The target was a glyoxalase from the Terrabacteria group, with this sequence: MHRPRIQHVSIPRPPGPASADQARAFFTGVLGLPEKPVPASIASLDLVWFDVGDGTELHLFSEEPRDDSSGRHLCLEVDELDAVRARLVEAGYAPWDTTPIHNRPRFFCRDPFGNTIEYTTILGSYV

The starting design was a 67-residue minibinder: MTLEEIIATKSEQQQKRLRMHVALYKKGVAKGYSDKDLAVLLEPVRPLFRDEGLFRRFVRAVREKFR

Modelled complex:
């Protein structure tokens, strides 16, 4: 058996077309992620899907998001970390820094729904 | 207070965030979204306001402007 790979991550957005528009404005408009079609068999589930590269997907499913005090988050590996930070700031978001990891510069930022997302560039071994 | 006056009380970065959500709200009105769906577009900026009363004043001003 080959090692499993993460095929997608699913995070919440409020139900309805307004939050879908908001997800597109953020994930496509600010982050540049292309939208993917939702399969017809589940089209009624009020979903929005994005391509995060190499066949991996980000799914926005319908649920009232919560302000979550836990450290739970997803991480996006990006090529141009400072450029991504600048795009988020220009869109009015407030990225923040935390404990550094060797060879993995990083920052966190909330999406419009309050989900926490980490952004990093991998420069080499963290040991 | 008018919508613009409320926005002007915020930092420059916060004003950009507020204007982005207001623009989505305006587009949502043009698309015929329900009042509930329109309110969803403003919820993400709630933390930018010190208390519930100030947030509700902002929401009222947005609703009035795009009535």
């Amino acid at each position: 058996m080959h090692r499993p790979r993460i095929q997608h991550v699913s995070i919440p957005r409020p139900p309805g077309p307004a939050s879908a528009d908001q997800a597109r404005a953020f994930f496509t408009g600010v982050l540049g992620l292309p939208e993917k079609p939702v399969p017809a068999s589940i089209a009624s589930l009020d979903l929005v899907w994005f391509d995060v590269g190499d066949g991996t997907e980000l799914h926005l499913f319908s649920e009232e998001p919560r302000d979550d005090s836990s450290g739970r988050h997803l991480c996006l590996e990006v090529d141009e970390l400072d450029a991504v930070r600048a795009r988020l700031v220009e869109a009015g978001y407030a990225p923040w820094d935390t404990t550094p990891i060797h060879n993995r510069p990083r920052f966190f930022c909330r999406d419009p729904f309050g989900n926490t997302i980490e952004y990093t560039t991998i420069l080499g071994s963290y040991v | 207070m008018t919508l613009e006056e409320i926005i002007a009380t915020k930092s420059e970065q916060q004003q950009k965030r507020l204007r982005m959500h207001v623009a989505l709200y305006k587009k949502g009105v043009a698309k015929g979204y329900s009042d509930k769906d329109l309110a969803v577009l403003l919820e993400p900026v709630r933390p930018l306001f010190r208390d519930e009363g100030l947030f509700r004043r902002f929401v009222r001003a947005v609703r009035e402007k795009f009535r």

The site had two main patches. One comprised the target's P14–P17 loop and the following helix, which carried A18, S19, D21, Q22 and A25. The other ran from a helix end at V89–A91 into the G92–A94 loop, with P112 nearby. The binder's helix 2 spanned both patches, while helix 3 and the loop before it lay mainly against the first.

All structures and binding effects here were computed, and none of these binders was made or assayed. Each variant was compared with the reference, meaning the best design up to that point.

## Variant 1: position 40

The first mutation was V to A at position 40, in helix 3, where valine rested against the target's P14 and S19. It was predicted to be strongly deleterious. No reliable binding pose emerged, but losing two methyl groups probably left a gap in the packing.

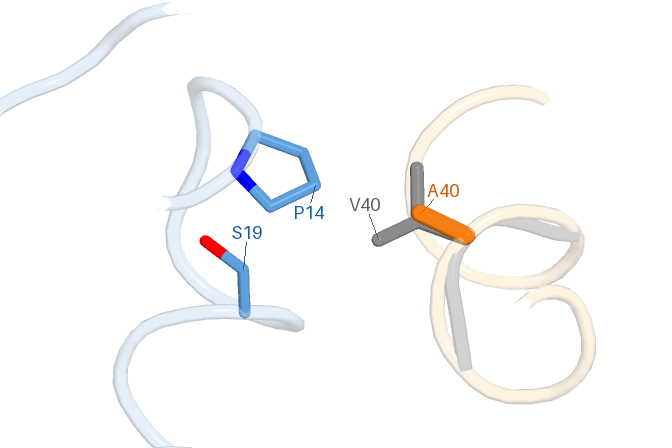
V to A at position 40, overlaid on the reference pose, with the old side chain gray, the new one orange and target P14 and S19 blue. In every panel, a dashed line is a polar contact in that particular model; some don't hold up in repeat predictions, and the text doesn't count them.

## Variant 2: position 16

K to L at position 16 replaced a helix 2 lysine that formed a salt bridge with the target's E90. The change was neutral in the prediction, and the reference stayed. Leucine only grazed target residues V89 through G92, which suggested that the salt bridge had contributed little, as is common for ion pairs exposed to water.

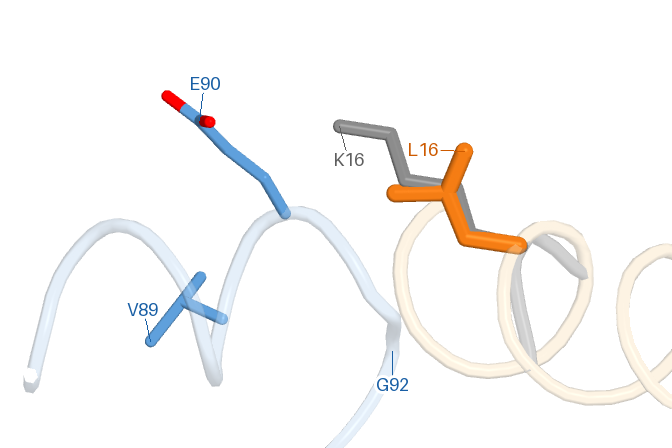
K to L at position 16, beside target V89, E90 and G92.

## Variant 3: positions 31, 33 and 41

This variant combined K to R at position 31, Y to L at position 33 and L to A at position 41. K31 had paired with the target's D21, Y33 had hydrogen-bonded to that same aspartate while covering P17 and A18, and L41 had lain against A18 and Q22.

Predicted affinity decreased sharply, and the binder could not be placed with confidence. Losing the tyrosine's hydrogen bond and the leucine's bulk were plausible causes, though their effects could not be separated.

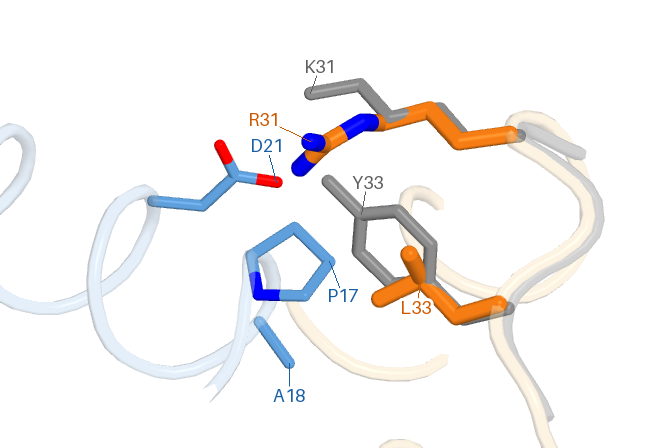
Y to L at position 33 and K to R at position 31, overlaid on the reference pose near target P17, A18 and D21.

## Variant 4: positions 17, 20 and 33

Here the mutations were R to V at position 17, M to Y at position 20 and Y to G at position 33. R17 had contacted the target's G92 and Y93, M20 had also met Y93, and Y33 had engaged P17, A18 and D21.

The variant came out far behind in the prediction, with no dependable pose. Glycine removed an entire aromatic side chain, valine is a poor helix former, and tyrosine might have crowded position 20, so any of the three could have contributed.

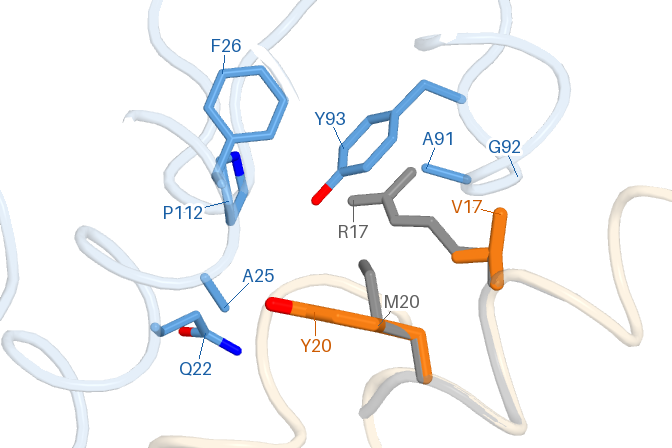
R to V at position 17 and M to Y at position 20, overlaid on the reference pose near target Q22, G92 and Y93.

## Variant 5: positions 21, 33 and 37

H to F at position 21 came with Y to W at position 33 and D to N at position 37. H21 and Y33 had hydrogen-bonded to the target's Q22 and D21, respectively, and D37 had touched P17.

Together they were predicted to be highly deleterious, and the complex was too uncertain to read. Phenylalanine lacks histidine's ring nitrogens and tryptophan lacks tyrosine's hydroxyl, so the polar links to the target helix may have been disrupted.

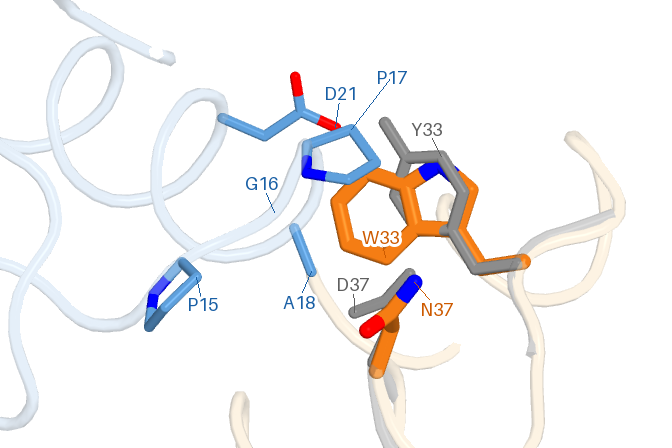
Y to W at position 33 and D to N at position 37, overlaid on the reference pose near target P17, A18 and D21.

## Variant 6: position 17

R to M at position 17 altered a side chain that lay against the target's G92 and Y93. Predicted affinity increased, and this variant became the reference. Methionine touched the same residues, so the contacts alone did not explain the gain. A flexible, uncharged chain may have sat comfortably by the aromatic Y93 in this background.

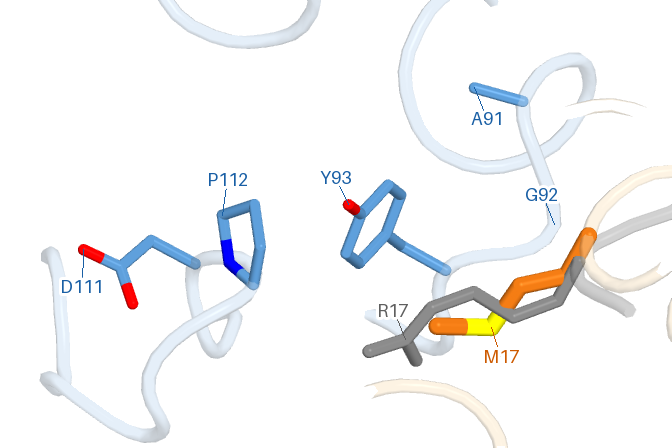
R to M at position 17, with target G92, Y93 and P112.

## Variant 7: positions 37 and 44

Helix 3 received D to A at position 37 and P to R at position 44. D37 had met the target's P17, and P44 had nestled against Q22 and P112. The pair fell far behind in the prediction and gave no trustworthy pose. A long, charged arginine may have fitted badly in the compact proline's place, although the alanine could also have mattered.

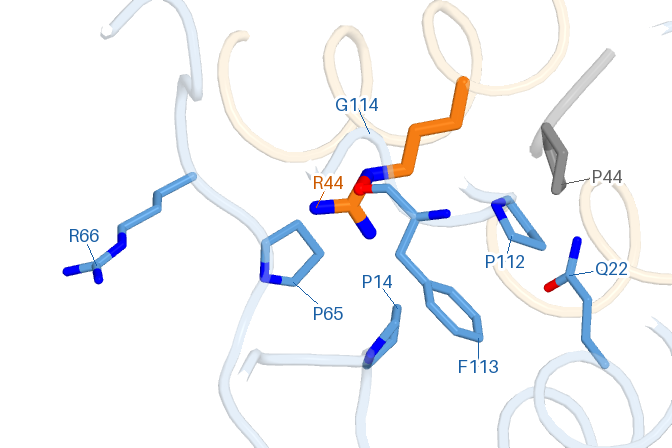
P to R at position 44, with target P14, Q22 and P112.

## Variant 8: position 16

K to H at position 16 again replaced the lysine paired with the target's E90. Predicted affinity was essentially unchanged, and the mutation was not kept. Histidine still touched E90 but made no salt bridge, and the binder's Q13 lost its contacts with target G92 and Y93. Those interactions appeared to be dispensable here.

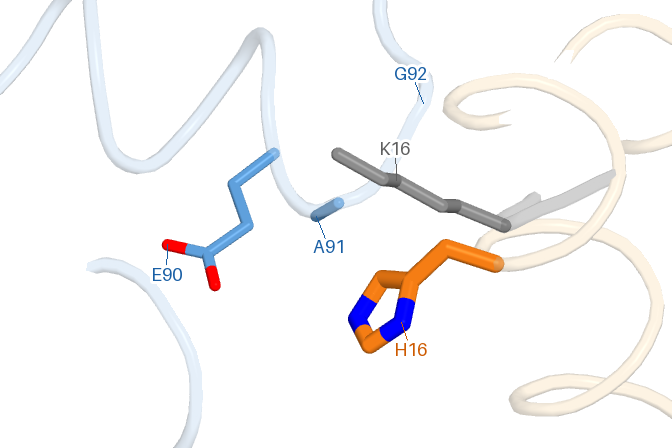
K to H at position 16, beside target E90, A91 and G92.

## Variant 9: position 33

Y to F at position 33 removed only the hydroxyl from the loop residue that covered the target's P17 and A18 and hydrogen-bonded to D21. The result was a large decrease in predicted affinity.

The ring still met P17 and A18, but contact with D21 was gone. This pointed to the bond between hydroxyl and carboxylate as a key interaction. Its loss could also have contributed in variants 3, 4 and 5, which all replaced this tyrosine.

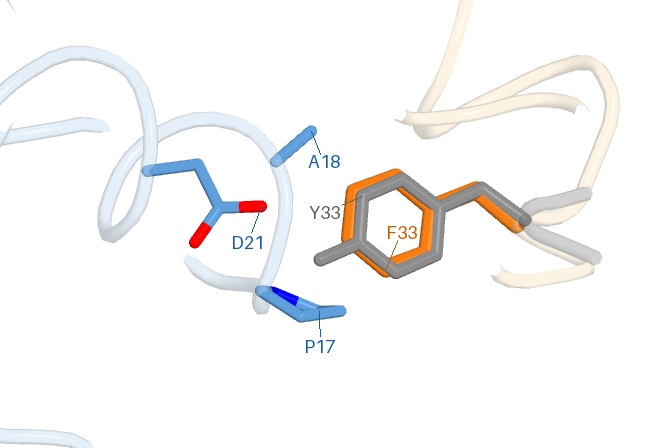
Y to F at position 33, with target P17, A18 and D21.

## Variant 10: position 13

Q to R at position 13 replaced a helix 2 glutamine that touched the target's G92 and hydrogen-bonded to the backbone of Y93. The mutation was predicted to be beneficial and joined M17 in the reference.

Arginine bonded to the backbone of G92 instead and lay along both G92 and A94. Its reach and hydrogen-bond donors probably suited a loop with accessible carbonyl oxygens.

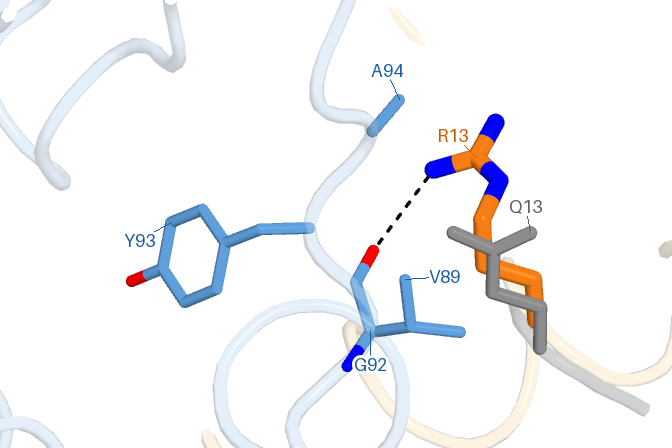
Q to R at position 13, with target G92, Y93 and A94.

## Variant 11: positions 13 and 37

R to A at position 13 was paired with D to E at position 37. R13 had engaged the target's G92 and A94, whereas D37 in this reference only skimmed P15 through A18. The variant came out far behind in the prediction.

Alanine scarcely reached G92, while glutamate settled against P17. The binder's K16 also lost its salt bridge, and H21 its packing against target Q22. Shortening R13 was a likely contributor, but it was not tested alone.

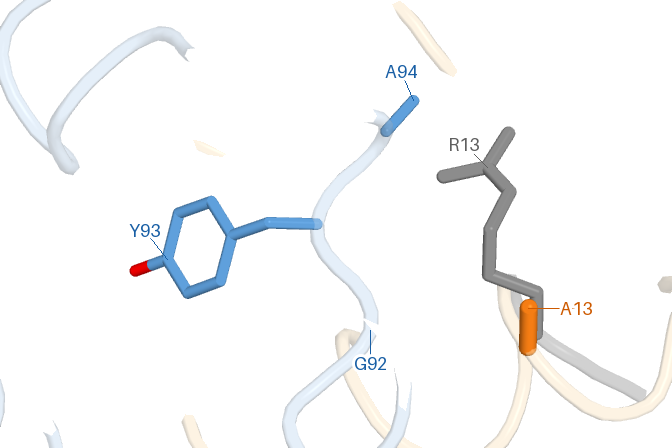
R to A at position 13, with target G92, Y93 and A94.

## Variant 12: position 16

K to V at position 16 put a short, branched residue in place of the lysine that bridged to target E90. The predicted effect was neutral, leaving the reference as it was. Valine contacted the target's A91 and G92 instead, and the binder's H21 no longer leaned on Q22. Once more, the lysine's charge seemed to offer little net advantage.

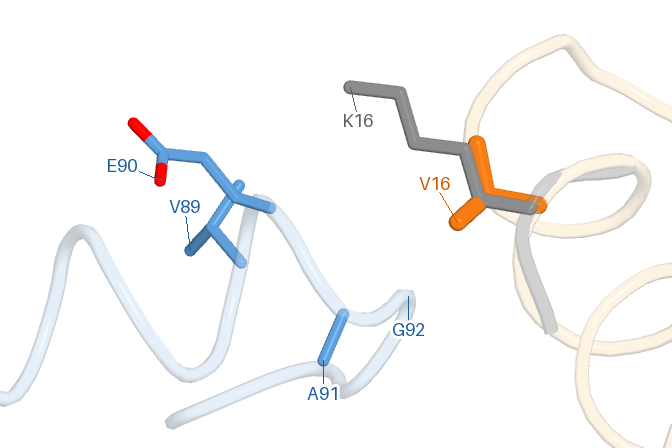
K to V at position 16, beside target E90, A91 and G92.

## Variant 13: positions 16 and 17

This variant joined K to R at position 16 with M to R at position 17, the latter restoring the starting residue. K16 had paired with the target's E90, and M17 had rested on G92 and Y93. The combination came out ahead in the prediction, and both mutations were carried forward.

R16 kept the salt bridge and added hydrogen bonds to the backbone of V89 and E90, while R17 touched the same residues as methionine had. Carbonyls at a helix end often lack partners, making the new bonds a plausible explanation. Neither mutation was isolated in this background, however, and methionine had earlier been favored at position 17.

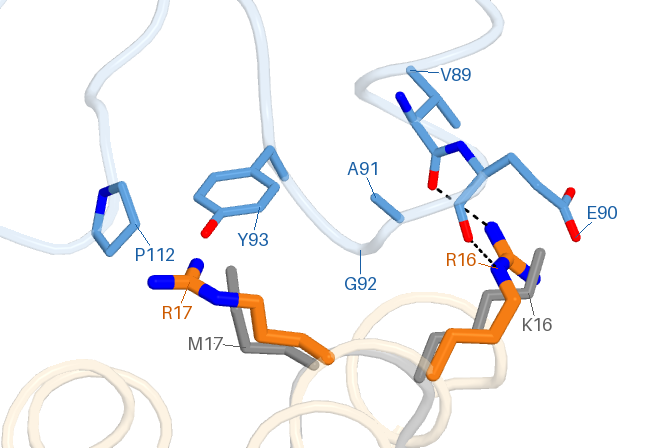
K to R at position 16 and M to R at position 17, with target V89, E90, G92 and Y93.

## Variant 14: position 41

L to I at position 41 reshaped a helix 3 residue that contacted the target's A18 and Q22 and made a backbone hydrogen bond with Q22. Predicted affinity decreased. Isoleucine retained that bond and the A18 contact but lost the packing against Q22, perhaps because it branches closer to the backbone and carries less bulk at its tip.

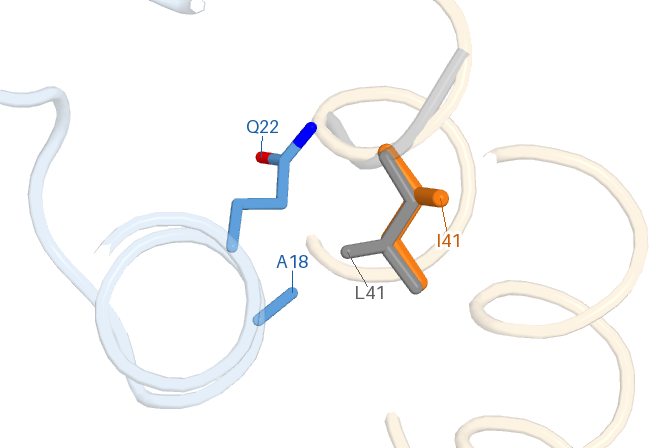
L to I at position 41, with target A18 and Q22.

## Variant 15: positions 37, 41 and 57

The mutations were D to N at position 37, L to F at position 41 and R to E at position 57. D37 had touched the target's P17, L41 had met A18 and Q22, and R57, in helix 4, had made no persistent contact. The set was predicted to be beneficial, and all three entered the reference.

F41 preserved leucine's interactions and also reached D21, while the binder's V40 gained contact with A18. N37 stayed on P17, and E57 remained off the interface. Broader coverage of the target helix by the ring was a reasonable explanation, but the two charge changes could have shared the credit.

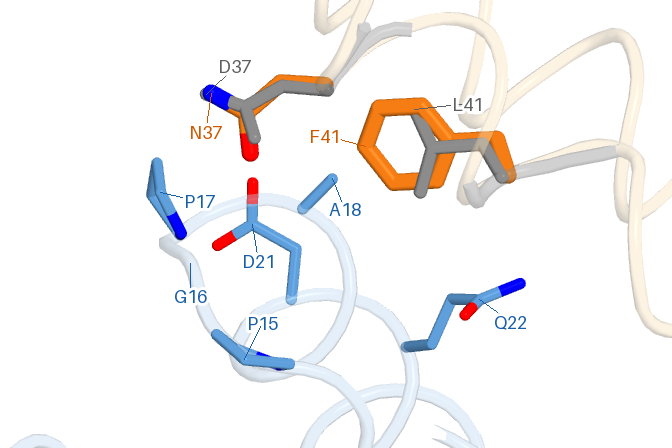
L to F at position 41 and D to N at position 37, with target P17, A18, D21 and Q22.

## Variant 16: positions 20 and 31

M to E at position 20 accompanied K to Y at position 31. M20 had lain against the target's Y93, and K31 had formed a salt bridge with D21. Predicted affinity dropped steeply, and no convincing pose was found. Placing a charge at a hydrophobic contact, removing a partner of D21, or both could have been responsible.

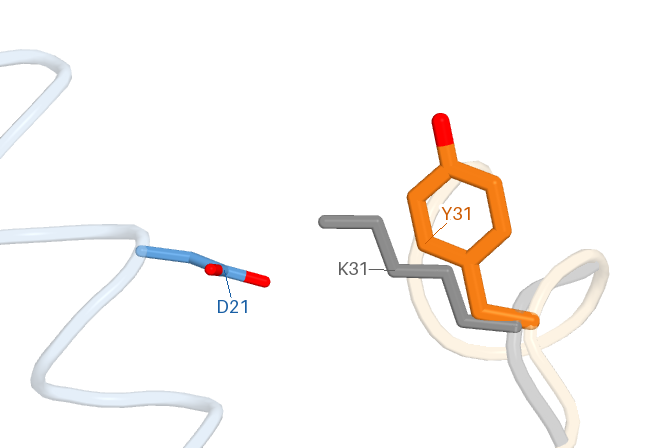
K to Y at position 31, overlaid on the reference pose beside target D21.

## The final design

Variant 15 was the best design overall and came out far ahead of the start in the prediction. It differed from the start by R13, R16, N37, F41 and E57, and its interface was modelled with confidence.

Its sequence was: MTLEEIIATKSERQQRRLRMHVALYKKGVAKGYSDKNLAVFLEPVRPLFRDEGLFREFVRAVREKFR

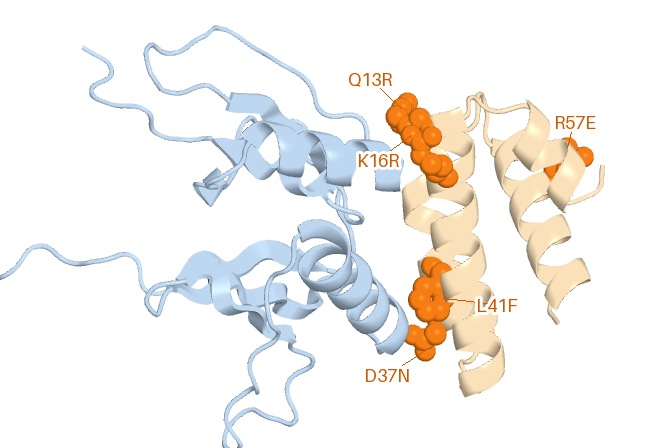
The final complex, with the target pale blue, the binder pale orange and the side chains that differ from the start as orange spheres.

## What the predictions favored

At the target's P14–A25 patch, the clearest preferences were for tyrosine at binder position 33, with its hydroxyl directed to D21, and for valine over alanine at position 40. Position 41 favored a hydrophobic side chain able to cover both A18 and Q22, with phenylalanine present in the best combination. The binder's H21 and K31 supplied polar partners for Q22 and D21, and its L24, N37 and P44 added packing, although none of these five was tested alone.

At the target's V89–A94 patch, the predictions favored long side chains that donated hydrogen bonds to the backbone, as arginine did at binder positions 13 and 16. Position 16 also tolerated leucine, histidine and valine. Long, flexible residues covered target Y93, with arginine or methionine at position 17 and methionine at position 20.

The predictions argued against removing the hydroxyl at position 33, shrinking position 40 or using isoleucine at position 41. Alanine at position 13, glutamate at position 20, tyrosine at position 31 and arginine at position 44 also warranted caution, though that evidence came only from combined mutations.